Scientist: The target is a Colicin D immunity protein domain-containing protein from unclassified Chloroflexota: MRPDDPRFATFPRETGPAQLRWFILQTAKGVLSIQEFLADFRSLHEAIERAGAPEYASPQEAKAIWDVLWAVEFCSPDISKEENPEDWYIPEEVLTIVRRSAEKLER

The starting nanobody, numbered sequentially along its chain, is: QVQLQESGGGLVQAGGSLRLSCAASGNISSRIVLGWYRQAPGKEREFVAGILRGFPRYADSVKGRFTISRDNAKNTVYLQMNSLKPEDTAVYYCAADTILDFEDYWGQGTQVTVSS

This is the structural model for those sequences.
Amino acid sequence: MRPDDPRFATFPRETGPAQLRWFILQTAKGVLSIQEFLADFRSLHEAIERAGAPEYASPQEAKAIWDVLWAVEFCSPDISKEENPEDWYIPEEVLTIVRRSAEKLER
Amino acid sequence: QVQLQESGGGLVQAGGSLRLSCAASGNISSRIVLGWYRQAPGKEREFVAGILRGFPRYADSVKGRFTISRDNAKNTVYLQMNSLKPEDTAVYYCAADTILDFEDYWGQGTQVTVSS
């Protein structure tokens, strides 16, 4: 997290799913790069889980976020080093999934 | 390209258990999320549970009571439903979610009815 970065002025302060939603939406808009997203998203989710796994606002929100979590979990920055490259998402594919989930979140 | 066949639905008393099965066939990639949705009368279809390569997710309403598992050799996903409540009454649909390719596949649905 970057408290002095102006892009984070609207980042939700309370630990919870709203922070994951914010990350997805800002990355879909291109405000955050996919590399910045991949660097922080999993650890943010882990911190939220440790804080007591607050409930998502709706099942639809939860599913949109979980699609991204699955993609991030199985993303490889260099699929040429993987035993089975077809098992992995590349960063560009994760960004596509982030954009799809952002559309669902804004409904 | 993906065909889903559900089984295991039925009528059960509150507090009881059921196990749903879904056999997936066709061109199944290792990146497909297999899972379950449900739709009660007058409600929208909602996500229940899904699993990708051993990484399950559960709706809050079923967490701790339902368990999803996958047999990769059979391409079959299971939903073990314990401590069933009348509010679990719904048609349960197996789903294959490709998440990247914008193609979702659905089974025909199986009725689960939990009597009080």
């Amino acid at each position: 997290m970057r408290p002095d970065d102006p892009r984070f002025a609207t980042f939700p302060r309370e630990t919870g799913p709203a922070q994951l939603r914010w990350f997805i939406l800002q990355t879909a808009k291109g405000v955050l790069s996919i590399q910045e997203f991949l660097a922080d998203f999993r650890s943010l989710h882990e911190a939220i889980e440790r804080a007591g796994a607050p409930e998502y606002a709706s099942p639809q929100e939860a599913k949109a976020i979980w699609d991204v979590l699955w993609a991030v979990e199985f993303c490889s920055p260099d699929i040429s080093k993987e035993e089975n490259p077809e098992d992995w998402y590349i960063p560009e594919e994760v960004l596509t999934i982030v954009r799809r989930s952002a559309e669902k979140l804004e409904r | 390209q993906v065909q889903l066949q559900e089984s295991g639905g039925g009528l059960v008393q509150a507090g009881g258990s059921l196990r749903l099965s879904c056999a997936a066939s066709g061109n199944i990639s290792s990146r497909i999320v297999l899972g379950w949705y449900r739709q009660a009368p007058g409600k929208e279809r909602e996500f229940v549970a899904g699993i990708l390569r051993g990484f399950p997710r559960y709706a809050d309403s079923v967490k701790g009571r339902f368990t999803i598992s996958r047999d990769n050799a059979k391409n079959t996903v299971y939903l073990q439903m314990n401590s069933l409540k009348p509010e679990d009454t719904a048609v349960y649909y197996c789903a294959a979610d490709t998440i990247l390719d914008f193609e979702d596949y659905w089974g025909q649905g199986t009725q689960v009815t939990v009597s009080s």

Colleague: All structures and outcomes here come from computational prediction, not from measurement.

Scientist: What does D101T in CDR3 do?

Colleague: It is predicted to strengthen binding and becomes the parent. The aspartate has no steady contact, whereas the threonine's backbone hydrogen-bonds to target R100, perhaps because the loop settles differently. Binder L100 loses its contact with target Y89.

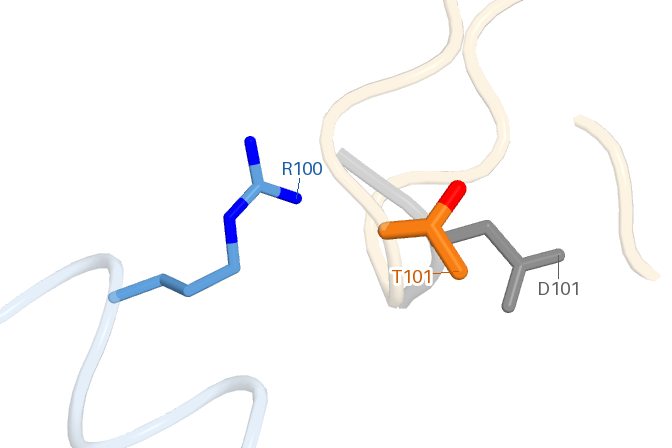
D101T beside target R100, with the old side chain gray, the new one orange and target residues blue. Throughout, dashed lines are the polar contacts of just the one model drawn; some don't hold up in repeat predictions, and the text doesn't count them.

Scientist: And F55L in CDR2?

Colleague: Predicted affinity rises, so this is carried forward too. Leucine keeps the backbone hydrogen bond to target W70 and the contacts with E73 and F74, and now also rests against W70. Its branched shape may fit that aromatic surface more closely.

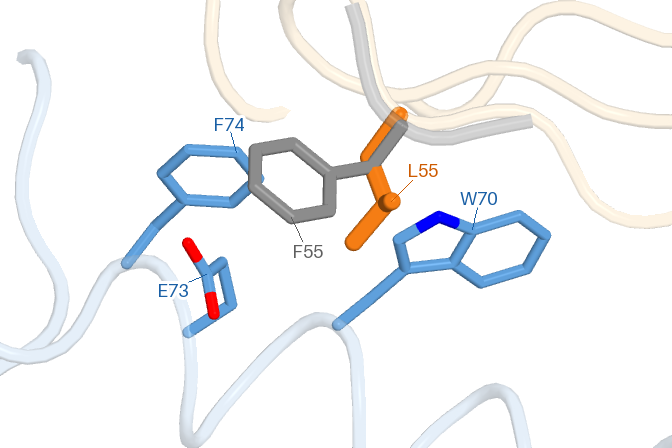
F55L with target W70, E73 and F74.

Scientist: What about R31Y in CDR1?

Colleague: It comes out far behind in the prediction. Arginine lies against target D87, W88 and Y89, hydrogen-bonds with the latter two, and forms a salt bridge with E93. Tyrosine cannot supply that charge, which may be why the variant has no reliable placement.

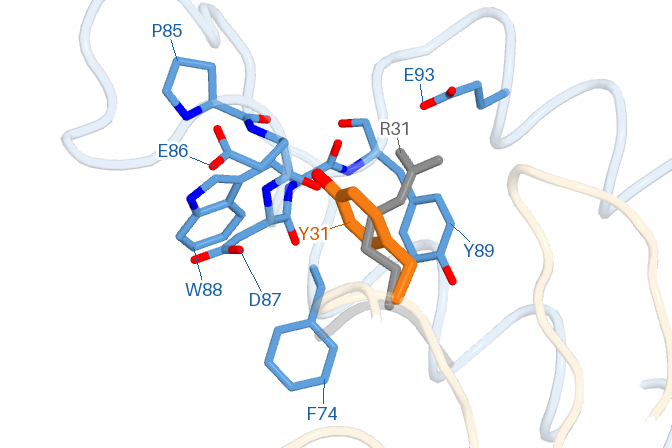
R31Y overlaid on the parent's pose, near target D87, W88, Y89 and E93.

Scientist: Next door, S30R?

Colleague: That is predicted to be neutral, and the parent stays. Serine's hydrogen bond to target D87 gives way to packing and a salt bridge with the same residue, apparently an even trade.

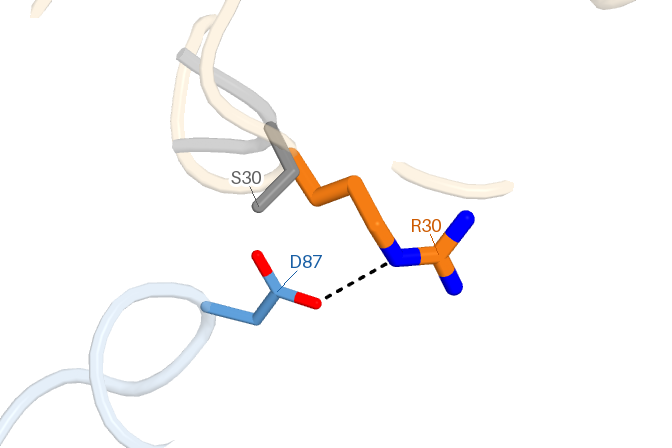
S30R beside target D87.

Scientist: How does R31H/L55Y/Y58L/L100V fare?

Colleague: It is much less likely to bind, by the model, and no convincing complex emerges. Losing binder R31's network is a plausible cause, but L100's packing against target E93, T96 and I97 is also at stake, and the replacements cannot be separated.

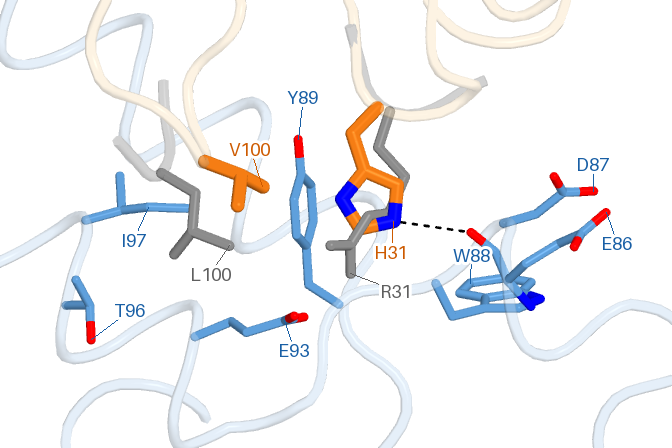
R31H and L100V with target D87, W88, Y89, E93, T96 and I97.

Scientist: What happens with G50V in CDR2?

Colleague: Predicted affinity falls sharply. Glycine only grazes target W70. Valine presses against W70 and F74, but the binder shifts. Despite some new contacts, binder F47 leaves target K63 and W66, and binder R31 stops packing against W88. The original arrangement probably has no room for this side chain.

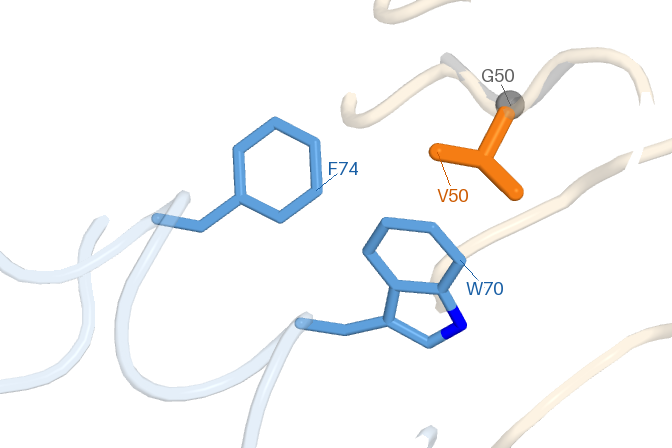
G50V with target W70 and F74, the parent overlaid on the variant's pose.

Scientist: And L52I/A59W/L100Y/T101D?

Colleague: The set is predicted to be strongly deleterious. Isoleucine retains target W70 and F74, and tryptophan gains Y56, S58, P59 and A62. However, tyrosine loses target I97, and aspartate gives up the backbone bond to R100. Those CDR3 losses may outweigh the added surface.

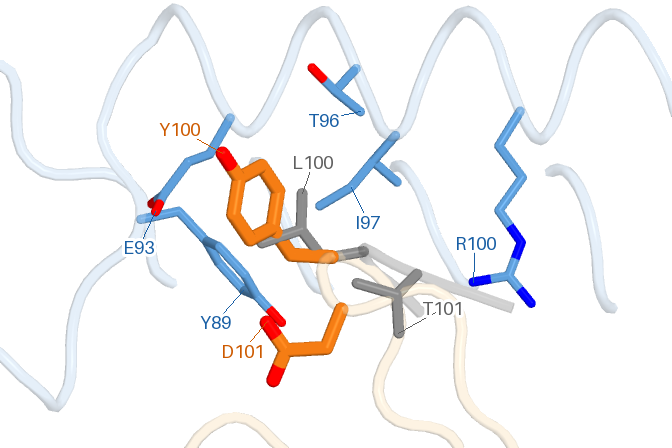
L100Y and T101D with target E93, T96, I97 and R100.

Scientist: What does Y58S do in CDR2?

Colleague: Predicted affinity hardly moves, so the parent is kept. Either residue only brushes target W66, suggesting the ring contributes little. Binder D60 gains a hydrogen bond to the backbone of target Y56, without evident benefit.

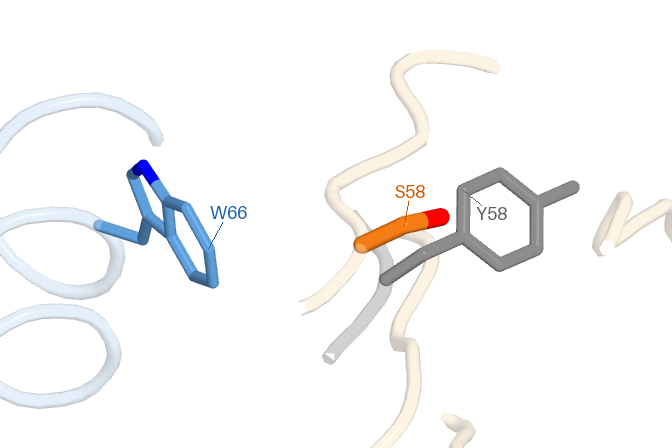
Y58S beside target W66.

Scientist: How about S30K/R31H/I51V/R53P?

Colleague: It is predicted to weaken binding greatly, with no trustworthy pose. It removes binder R31 along with R53, which contacts target F74 and hydrogen-bonds to the backbone of D87. Proline could also distort CDR2, though no single cause is isolated.

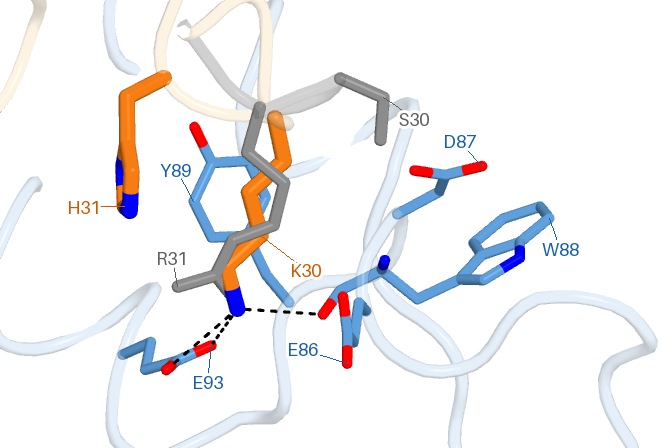
S30K and R31H with target E86, D87, W88, Y89 and E93.

Scientist: And R57D in CDR2?

Colleague: That falls far behind in the prediction, and its placement is uncertain. Arginine lies against target W66 and W70. A short, negatively charged side chain probably suits those rings poorly, especially with target E49 nearby.

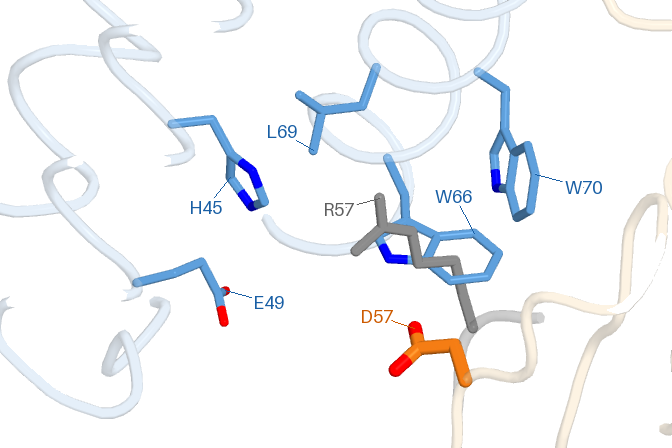
R57D with target H45, E49, W66, L69 and W70.

Scientist: What comes of I51V/L52E/L55W/L100F?

Colleague: By the model, binding is far less likely, and no dependable structure results. In the parent, L52 and L55 cover target W70 and F74, while L100 meets E93, T96 and I97. Burying a charge or crowding either patch with larger rings could be responsible.

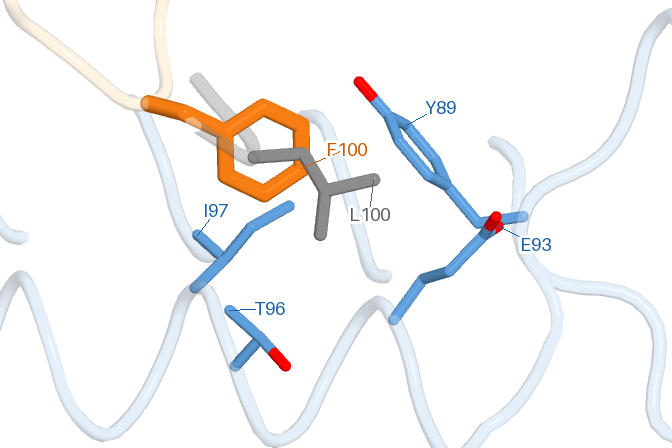
L100F with target Y89, E93, T96 and I97.

Scientist: What about D97H in CDR3?

Colleague: Predicted affinity drops steeply. Aspartate forms a salt bridge with target K63, despite sitting near the like-charged D67. Histidine makes no lasting contact, and binder R31 loses its packing against target W88. The charge pair seems to matter more than the nearby repulsion.

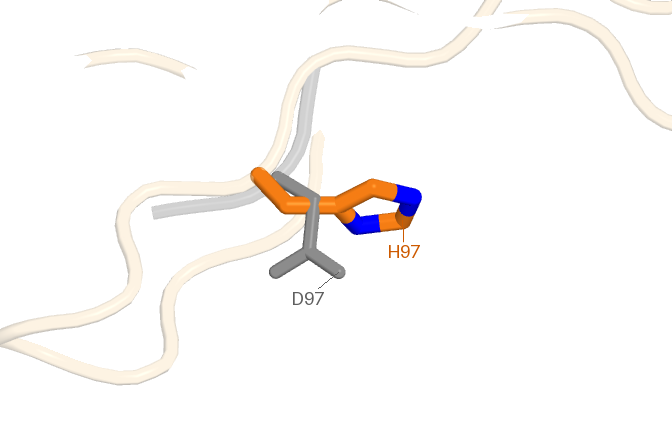
D97H with the parent overlaid on the variant's pose and no target residue near enough to draw.

Scientist: And R57W?

Colleague: It is predicted to be highly deleterious. Where arginine lies along target W66 and W70, tryptophan yields no credible pose. Its rigid bulk may not fit, so an aromatic patch does not necessarily welcome another ring.

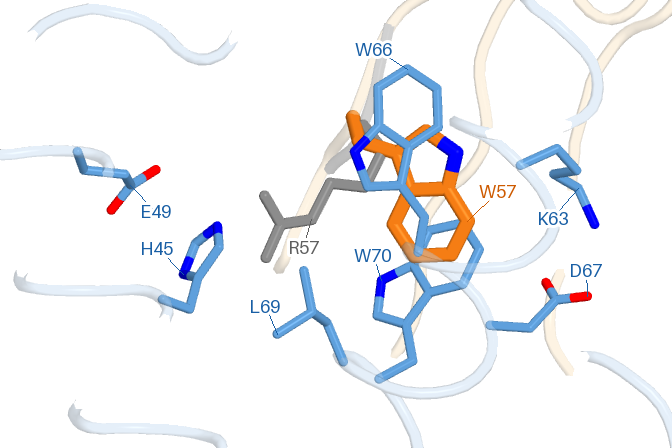
R57W overlaid on the parent's pose, near target K63, W66, D67 and W70.

Scientist: How does S30R/R57G/D97E/T98S turn out?

Colleague: It comes out ahead in the prediction and becomes the parent. Binder R30 pairs with target D87, and E97 keeps the salt bridge to K63 without the close approach to D67. Binder S98 skims target R100, where threonine skimmed Y89. Glycine largely releases target W66 and W70. In the framework, F47 trades target W66 for P59 and A62, and E46 also reaches P59.

Perhaps glycine is tolerated because it brings neither aspartate's charge nor tryptophan's bulk. No replacement can take sole credit, and S30R alone is predicted to be neutral.

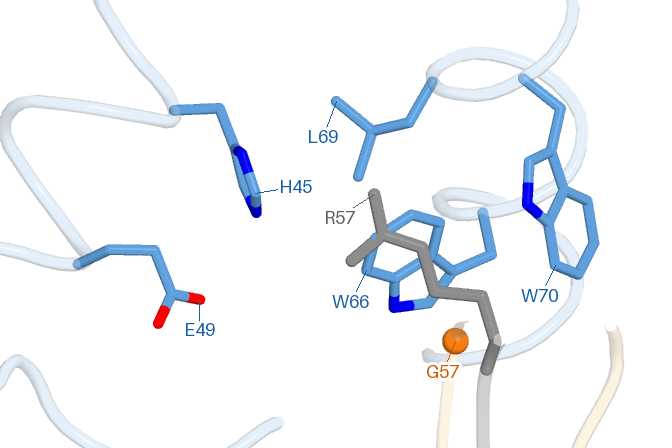
R57G with target H45, E49, W66, L69 and W70.

Scientist: From there, what does T101N do?

Colleague: It comes out level in the prediction, and threonine stays. Asparagine loses the backbone hydrogen bond and has only glancing contact with target R100, so that bond seems dispensable in this parent.

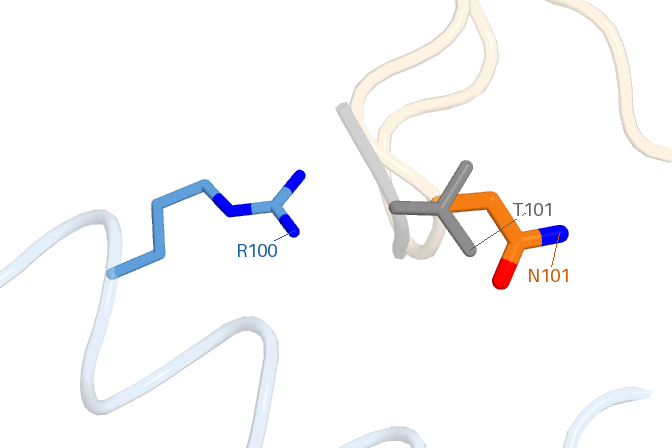
T101N beside target R100.

Scientist: And R31Q/L55M/Y58F/S98M?

Colleague: Together they are predicted to weaken binding severely. Of arginine's network, glutamine retains only packing against target Y89. Methionine at 55 loses target W66 and the backbone bond to W70, and F58 has no steady contact. Binder M98 gains a backbone bond to target R100 as L100 loses its own, and F47 leaves target P59 and A62. Losing R31 is a likely contributor, given the other variants there.

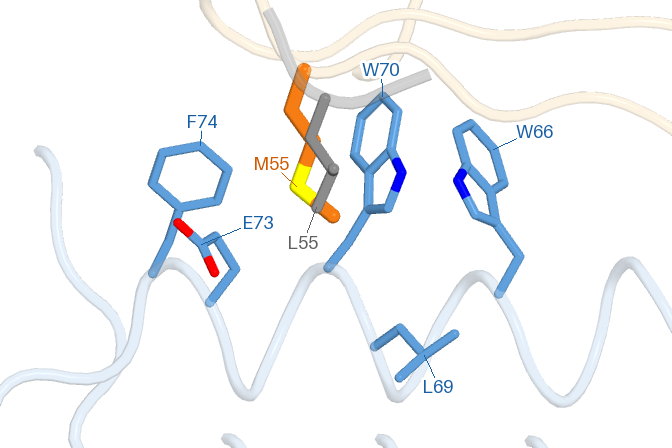
L55M with target W66, W70, E73 and F74.

Scientist: What about L55Y by itself?

Colleague: It is predicted to be neutral, so leucine remains. Tyrosine preserves packing against target W66, W70, E73 and F74, plus the backbone bond to W70. Elsewhere, binder K63 gains a salt bridge with target E49. A ring can apparently serve here too.

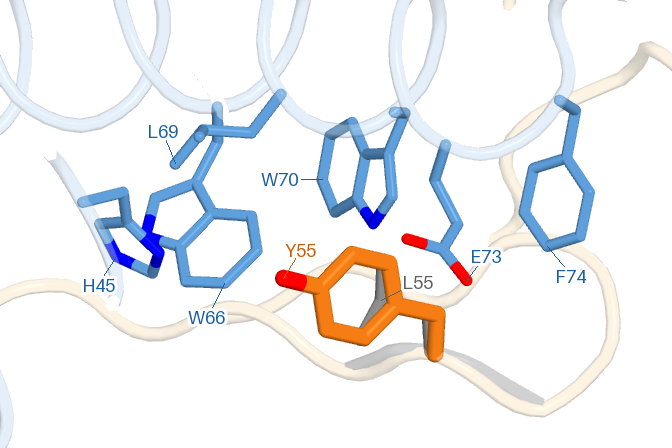
L55Y with target W66, W70, E73 and F74.

Scientist: And R30S/L55F/G57R/T101D?

Colleague: Predicted affinity falls with these starting residues restored. Serine returns to a hydrogen bond with target D87, phenylalanine stops packing against W66 and W70, and aspartate loses the bond to R100. Arginine regains both tryptophans, but binder E46 and F47 lose their hold around target P59. The earlier gains from F55L and D101T suggest that undoing them contributes.

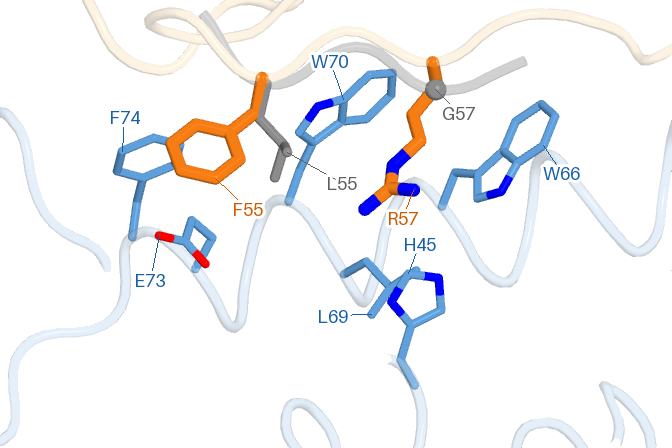
L55F and G57R with target W66, W70, E73 and F74.

Scientist: Which design is best overall?

Colleague: The one carrying S30R/F55L/R57G/D97E/T98S/D101T, which is far ahead of the start in the prediction and has a confidently modelled interface: QVQLQESGGGLVQAGGSLRLSCAASGNISRRIVLGWYRQAPGKEREFVAGILRGLPGYADSVKGRFTISRDNAKNTVYLQMNSLKPEDTAVYYCAAESILTFEDYWGQGTQVTVSS

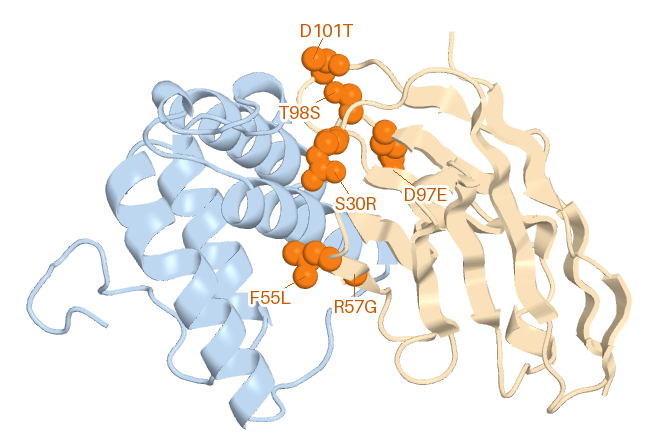
The final complex, with the target pale blue, the binder pale orange and side chains that differ from the start as orange spheres.

Scientist: So what does this target want from a binder?

Colleague: The predictions favor hydrophobic cover for target W70 and F74, supplied by binder V33, F47, L52 and L55, with tyrosine also acceptable at 55. Around that patch, they favor arginine at binder 31 for target E93 and the D87 to Y89 loop, and an acidic residue at binder 97 for target K63. In CDR3, aliphatic I99 and L100 lie against the target helix bearing I97, while the loop's backbone bonds to target R100. Threonine is preferred to aspartate at binder 101, and asparagine does about as well as threonine. Binder positions 30 and 58 allow some latitude.

The predictions disfavor replacing binder R31, losing the acid at 97, enlarging G50 to valine, and putting aspartate or tryptophan at 57, where arginine or glycine is accommodated. Extra contacts appear to be a poor bargain when they displace the ones that already hold the interface together.